User: The target is a DUF4936 family protein from Craterilacuibacter.

Target sequence: MTSLYIYYRPPQATAKLAQKISAMQAALAQESGIQGQLLRRCDDANTWMEVYPGIKQREVFGQALAQLLACHGLDEACGERHAEWFEYWPLEGTED

Starting nanobody, numbered sequentially like the target: EVQLVESGGGLVQPGGSLRLSCAASDYLFSKNVMGWYRQAPGKGREFVAAINADGSTLYADSVKGRFTISRDNSKNTVYLQMNSLRAEDTAVYYCAAITVGSIWKFYWGQGTQVTVSS

Every structure and binding outcome here is computed, not measured.

Does a nanobody with glutamate in place of Ser102 and threonine in place of Ile103 hold the target more tightly?

Advisor: Seemingly not; its predicted grip loosens. In the starting CDR3, Ser102 forms a backbone-to-backbone hydrogen bond with target Ala83, and Ile103 rests against target Glu80 and His82. The new design has no reliable pose, and the two mutations' effects cannot be separated.

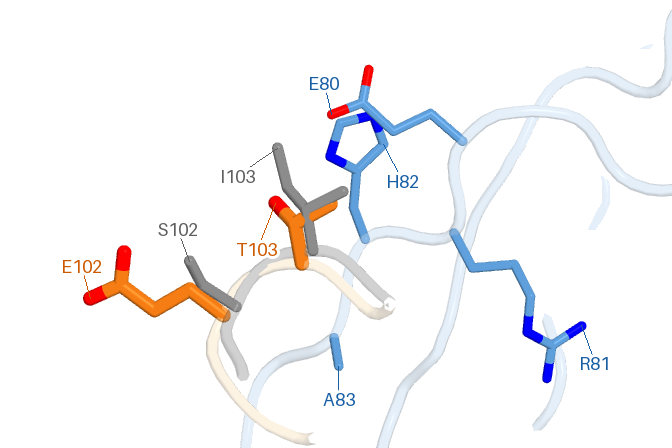
Glu102 and Thr103 near target Glu80, His82 and Ala83, with old side chains gray, new ones orange and target residues blue. Only one of the repeated predictions is pictured each time, with dashes for its possible hydrogen bonds; the text goes by what most predictions agree on, which may be fewer bonds.

User: I'm tempted to drop the design with only threonine in place of Ile103. Would I miss a better binder?

Advisor: No, predicted binding declines, and the pose is uncertain. Threonine is smaller and more polar, so it probably replaces isoleucine's contact with target Glu80 and His82 poorly.

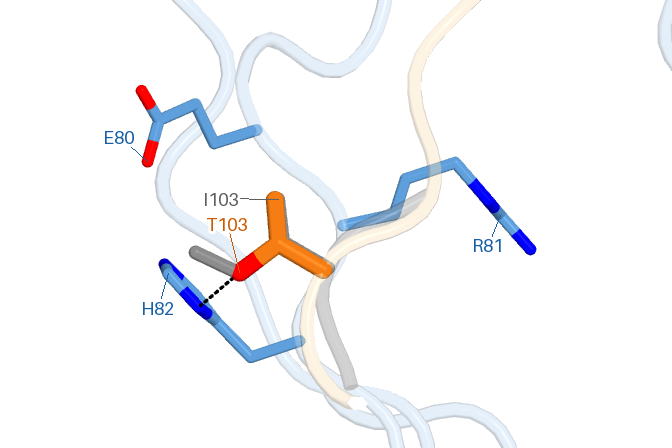
Threonine in place of Ile103, near target Glu80, Arg81 and His82.

User: Any binding penalty from leucine in place of Ala53 with alanine in place of Val100?

Advisor: Yes, a predicted penalty. The backbone of Ala53 in CDR2 hydrogen-bonds to target Gln63, while Val100 in CDR3 touches target Gly62. Added bulk at one or lost bulk at the other could matter, but no dependable pose shows which.

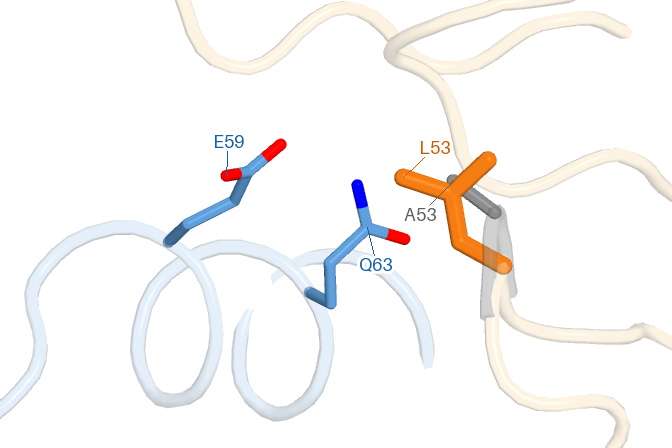
Leucine in place of Ala53, near target Glu59 and Gln63.

User: Would isoleucine in place of Val33 plus serine in place of Phe106 be a gain or a loss?

Advisor: A large predicted loss, with no settled pose. Val33 in CDR1 meets target Gln63 and Ala66, and Phe106 in CDR3 covers target Leu69, Ala70 and Asp75. Serine would leave that largely nonpolar patch exposed, though Ile33 may contribute too.

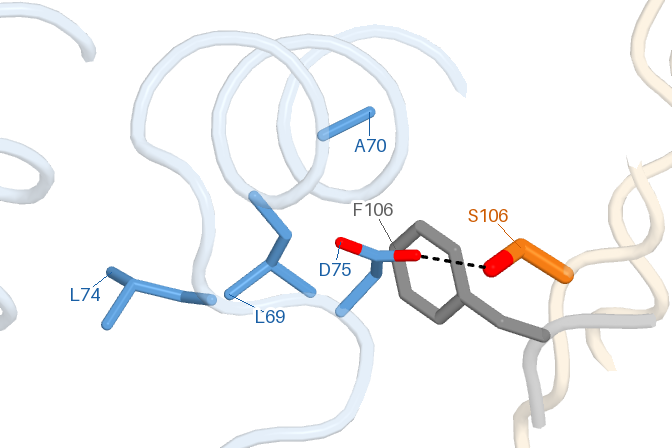
Serine in place of Phe106, near target Leu69, Ala70 and Asp75.

User: Does histidine in place of Ser102 with tyrosine in place of Phe106 tighten the hold?

Advisor: Seemingly not; the modelled hold weakens and the pose is unclear. Histidine adds bulk beside the backbone bond to target Ala83, and tyrosine adds a hydroxyl near target Leu69 and Ala70. Either might fit poorly.

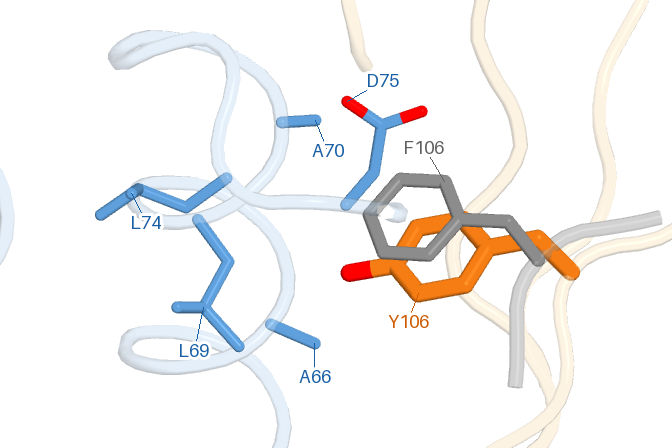
Tyrosine in place of Phe106, near target Leu69, Ala70 and Asp75.

User: Would I miss a better binder by skipping tyrosine in place of Leu58 with valine in place of Ile103?

Advisor: No, binding is expected to decline. Leu58 in CDR2 lies against target Gln67 and Cys71, where tyrosine may be too broad, while valine offers less surface to target Glu80 and His82. Without a trustworthy pose, both explanations are tentative.

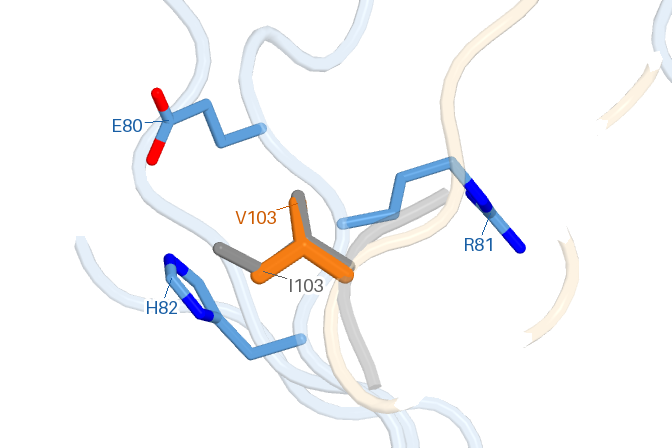
Valine in place of Ile103, near target Glu80, Arg81 and His82.

User: Any penalty from phenylalanine in place of Ile103?

Advisor: Yes, a large predicted one, and no convincing pose emerges. Designs with smaller residues here also lose ground, which suggests that the surface at target Glu80 and His82 suits isoleucine's particular size and shape.

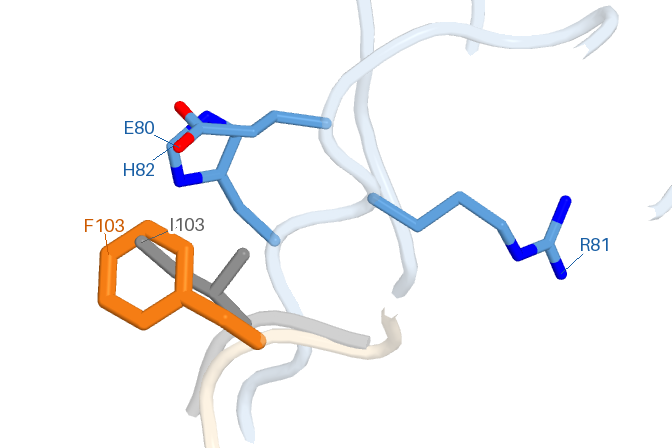
Phenylalanine in place of Ile103, near target Glu80, Arg81 and His82.

User: Would lysine in place of Leu58 with aspartate in place of Ser102 be a gain or a loss?

Advisor: A predicted gain, making this the best design so far, and both mutations carry forward. Lys58 keeps leucine's contacts with target Gln67 and Cys71, adds target Leu68, and forms a salt bridge with target Glu31. Asp102 retains the backbone bond to target Ala83. The salt bridge is a plausible cause, but this pair cannot establish that.

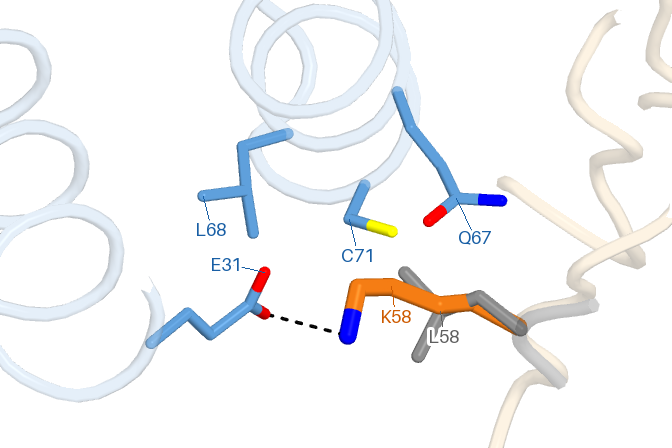
Lysine in place of Leu58, near target Glu31, Gln67, Leu68 and Cys71.

User: Building on that, does valine in place of Ile51 grip more tightly?

Advisor: Seemingly not; the predicted grip stays similar, so Ile51 remains. Either residue at this CDR2 position only grazes target Gln67, so trimming one carbon changes little at the interface.

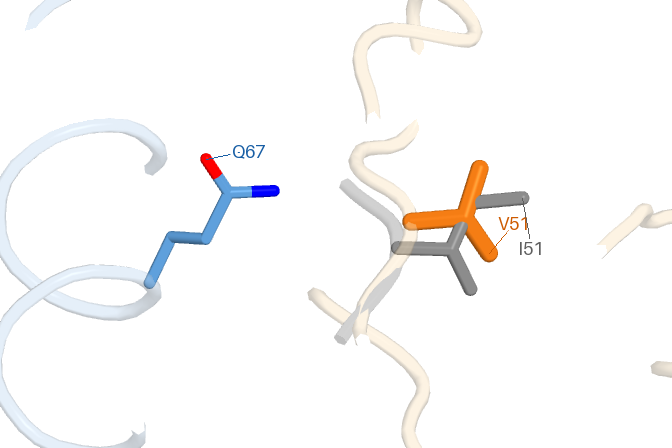
Valine in place of Ile51, near target Gln67.

User: Would dropping the design with isoleucine in place of Lys58 cost me a better binder?

Advisor: No, it is predicted to bind worse than the best design so far. Isoleucine still touches target Gln67 and Cys71 but loses Leu68 and the salt bridge to Glu31. Nanobody Val33 also loses contact with target Gln67. This supports a role for lysine's reach and positive charge.

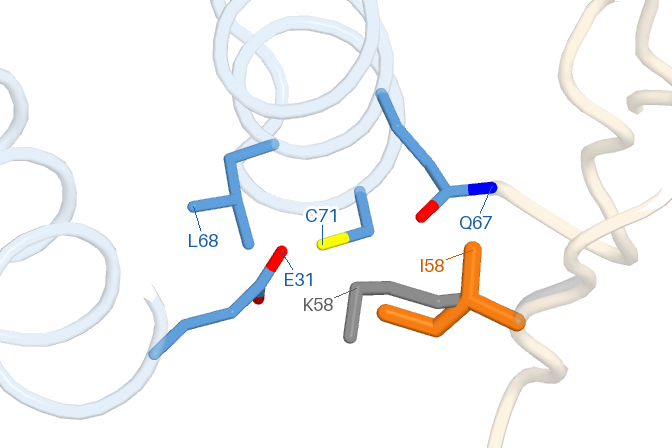
Isoleucine in place of Lys58, near target Glu31, Gln67, Leu68 and Cys71.

User: Any penalty from leucine in place of Lys105?

Advisor: None predicted, and no bonus either, so Lys105 stays. This CDR3 lysine has no consistent target contact. Leucine reaches target Glu80, but a nonpolar touch on a charged residue apparently adds little.

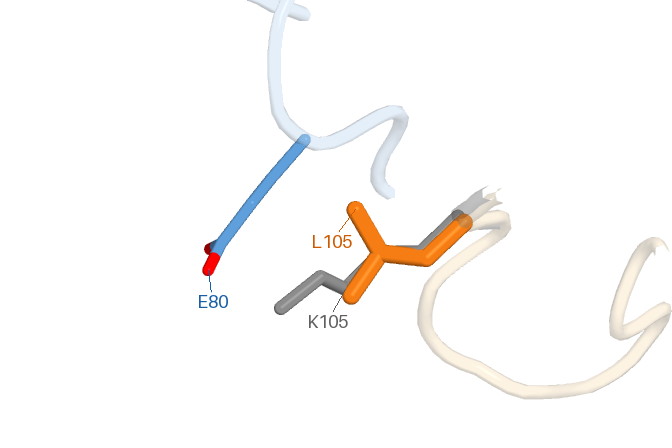
Leucine in place of Lys105, near target Glu80.

User: Is leucine in place of Thr57 with valine in place of Ile98 a gain or a loss?

Advisor: A predicted loss. Position 57 in CDR2 still just brushes target Gln67, position 98 in CDR3 still meets target Ala66, and nanobody Val100 gains contact with target Gly62. These contacts don't explain the decline.

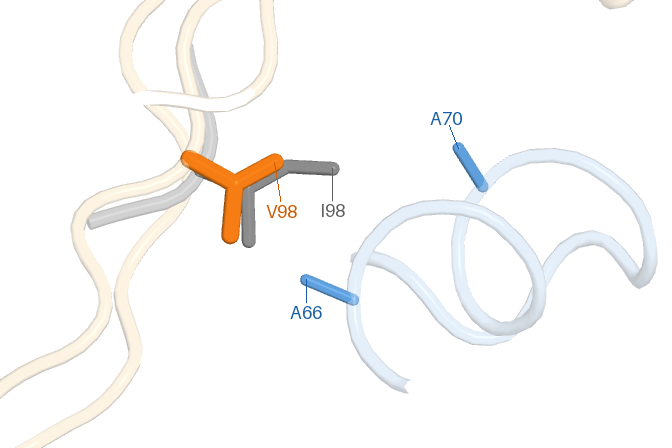
Valine in place of Ile98, near target Ala66 and Ala70.

User: Does leucine in place of Ile51 with valine in place of Gly101 strengthen the hold?

Advisor: Seemingly not; the computed hold loosens. Before and after, position 51 skims target Gln67 and position 101 in CDR3 skims target Ala83. Valine might restrict a bend that glycine allows, but the contacts reveal no cause.

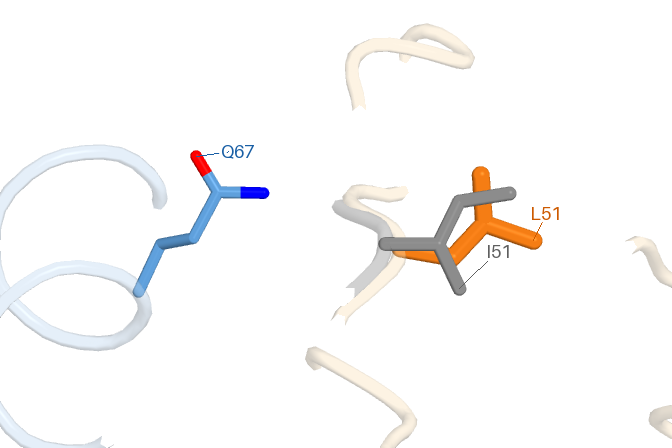
Leucine in place of Ile51, near target Gln67.

User: I'm tempted to drop glycine in place of Lys31 with proline in place of Thr57. Would I miss a better binder?

Advisor: Yes, keep it; predicted binding improves, and this becomes the best design so far. Gly31 in CDR1 preserves the hydrogen bond to target Gln63, which uses the nanobody's backbone and needs no side chain. Pro57, like threonine, hardly reaches target Gln67, but the backbone of nanobody Ala50 gains a hydrogen bond to it. Proline may steady CDR2, although neither mutation is tested alone.

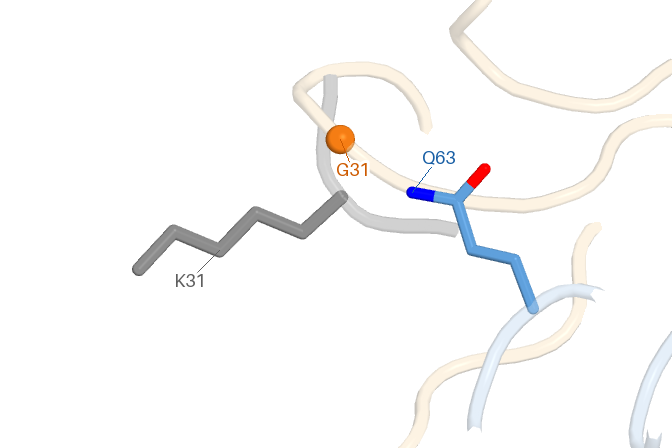
Glycine in place of Lys31, near target Gln63.

User: Any penalty from glycine in place of Pro57 with arginine in place of Ile98?

Advisor: Yes, a large predicted penalty, with no credible pose. Arginine brings a long, charged side chain to where isoleucine meets the small, nonpolar target Ala66. Glycine may also loosen CDR2 near target Gln67.

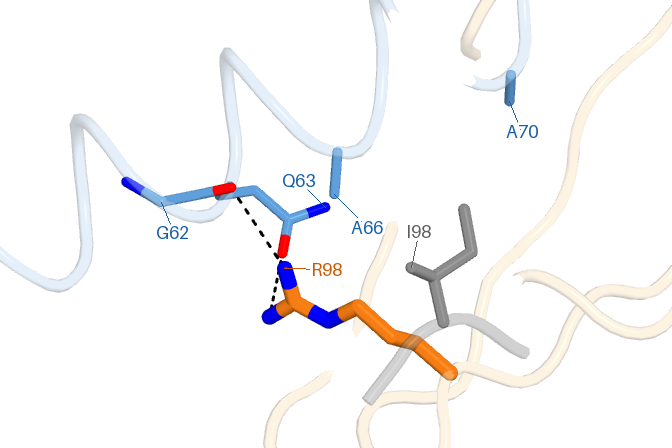
Arginine in place of Ile98, near target Gly62, Gln63, Ala66 and Ala70.

User: Would isoleucine in place of Trp104 be a gain or a loss?

Advisor: A predicted gain, giving a new best design so far. This CDR3 tryptophan touches target Leu4, Ile6, Gly62, Leu65, Ala66, Leu69 and Ala83. Isoleucine keeps only Ile6 and Ala83, along with the backbone-to-backbone bond to target Arg81, while nanobody Val100 gains contact with target Gly62. The smaller side chain may let the loop settle more comfortably, so broader contact need not mean better fit.

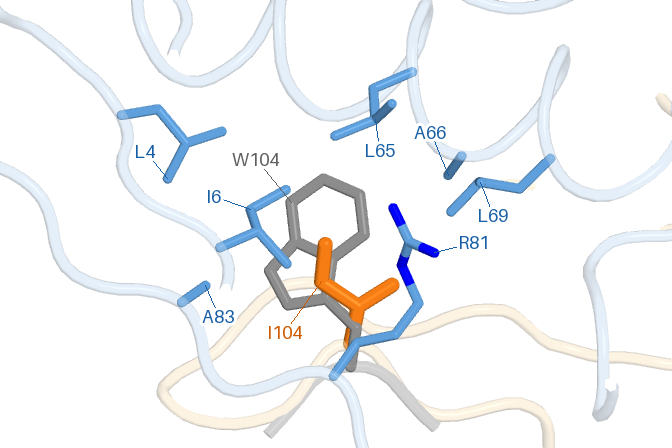
Isoleucine in place of Trp104, near target Ile6, Leu65, Leu69, Arg81 and Ala83.

User: Does arginine in place of Ala53 with leucine in place of Phe106 hold on more tightly?

Advisor: Seemingly not; the predicted grip is far weaker. Arg53 trades the backbone bond to target Gln63 for a salt bridge with target Glu59. Leu106 keeps target Asp75 but loses Leu69 and Ala70. Elsewhere, nanobody Tyr37 loses its hydrogen bond to target Ala70, Ile104 leaves target Ile6, and Trp108 leaves target Asp75. The new salt bridge apparently cannot offset these losses.

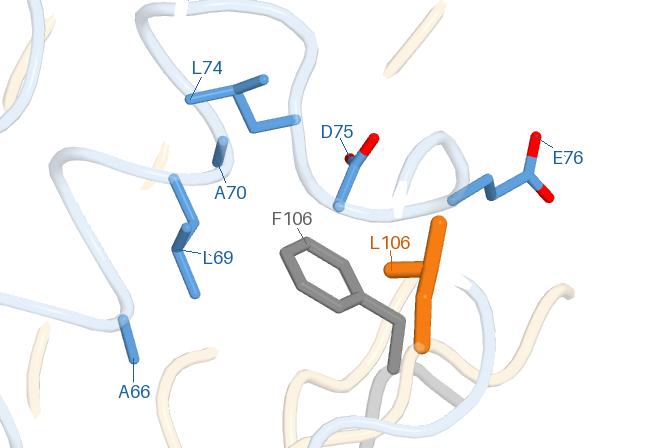
Leucine in place of Phe106, near target Leu69, Ala70 and Asp75.

User: Which design is best overall, and what does this target want?

Advisor: The one carrying Gly31, Pro57, Lys58, Asp102 and Ile104, which has a confidently modelled interface and is predicted to bind far better than the start.

Final sequence: EVQLVESGGGLVQPGGSLRLSCAASDYLFSGNVMGWYRQAPGKGREFVAAINADGSPKYADSVKGRFTISRDNSKNTVYLQMNSLRAEDTAVYYCAAITVGDIIKFYWGQGTQVTVSS

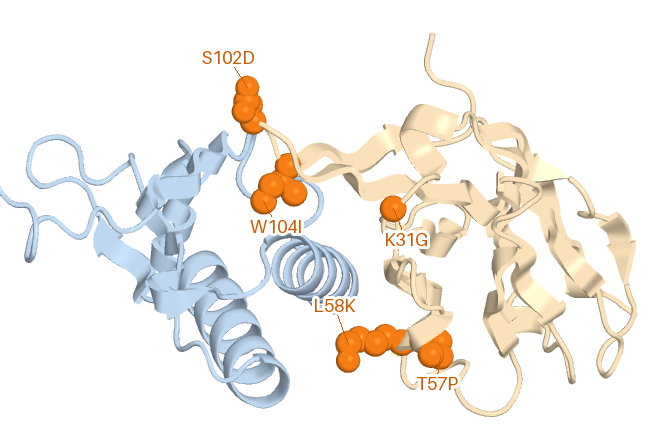
The final complex, with the target pale blue, the nanobody pale orange and side chains that differ from the start as orange spheres.

Along the target helix from Gly62 to Cys71, the predictions favor nonpolar cover from nanobody Val33, Phe47, Ile98, Val100 and Phe106. Hydrogen bonds run from nanobody Gly31 and Ala53 to target Gln63, from Ala50, Asn52 and Ser56 to target Gln67, and from framework Tyr37 to the backbone of target Ala70. Positive side chains meet acidic ones, with nanobody Lys58 at target Glu31 and framework Arg45 at target Glu76.

In CDR3, they favor backbone pairing of positions 102 and 104 with target Ala83 and Arg81, and isoleucine at both 103 and 104. They disfavor threonine or phenylalanine at 103 and losing lysine at 58. Replacing Phe106 or Ile98, or enlarging Ala53, also looks best avoided, though that evidence comes only from paired mutations.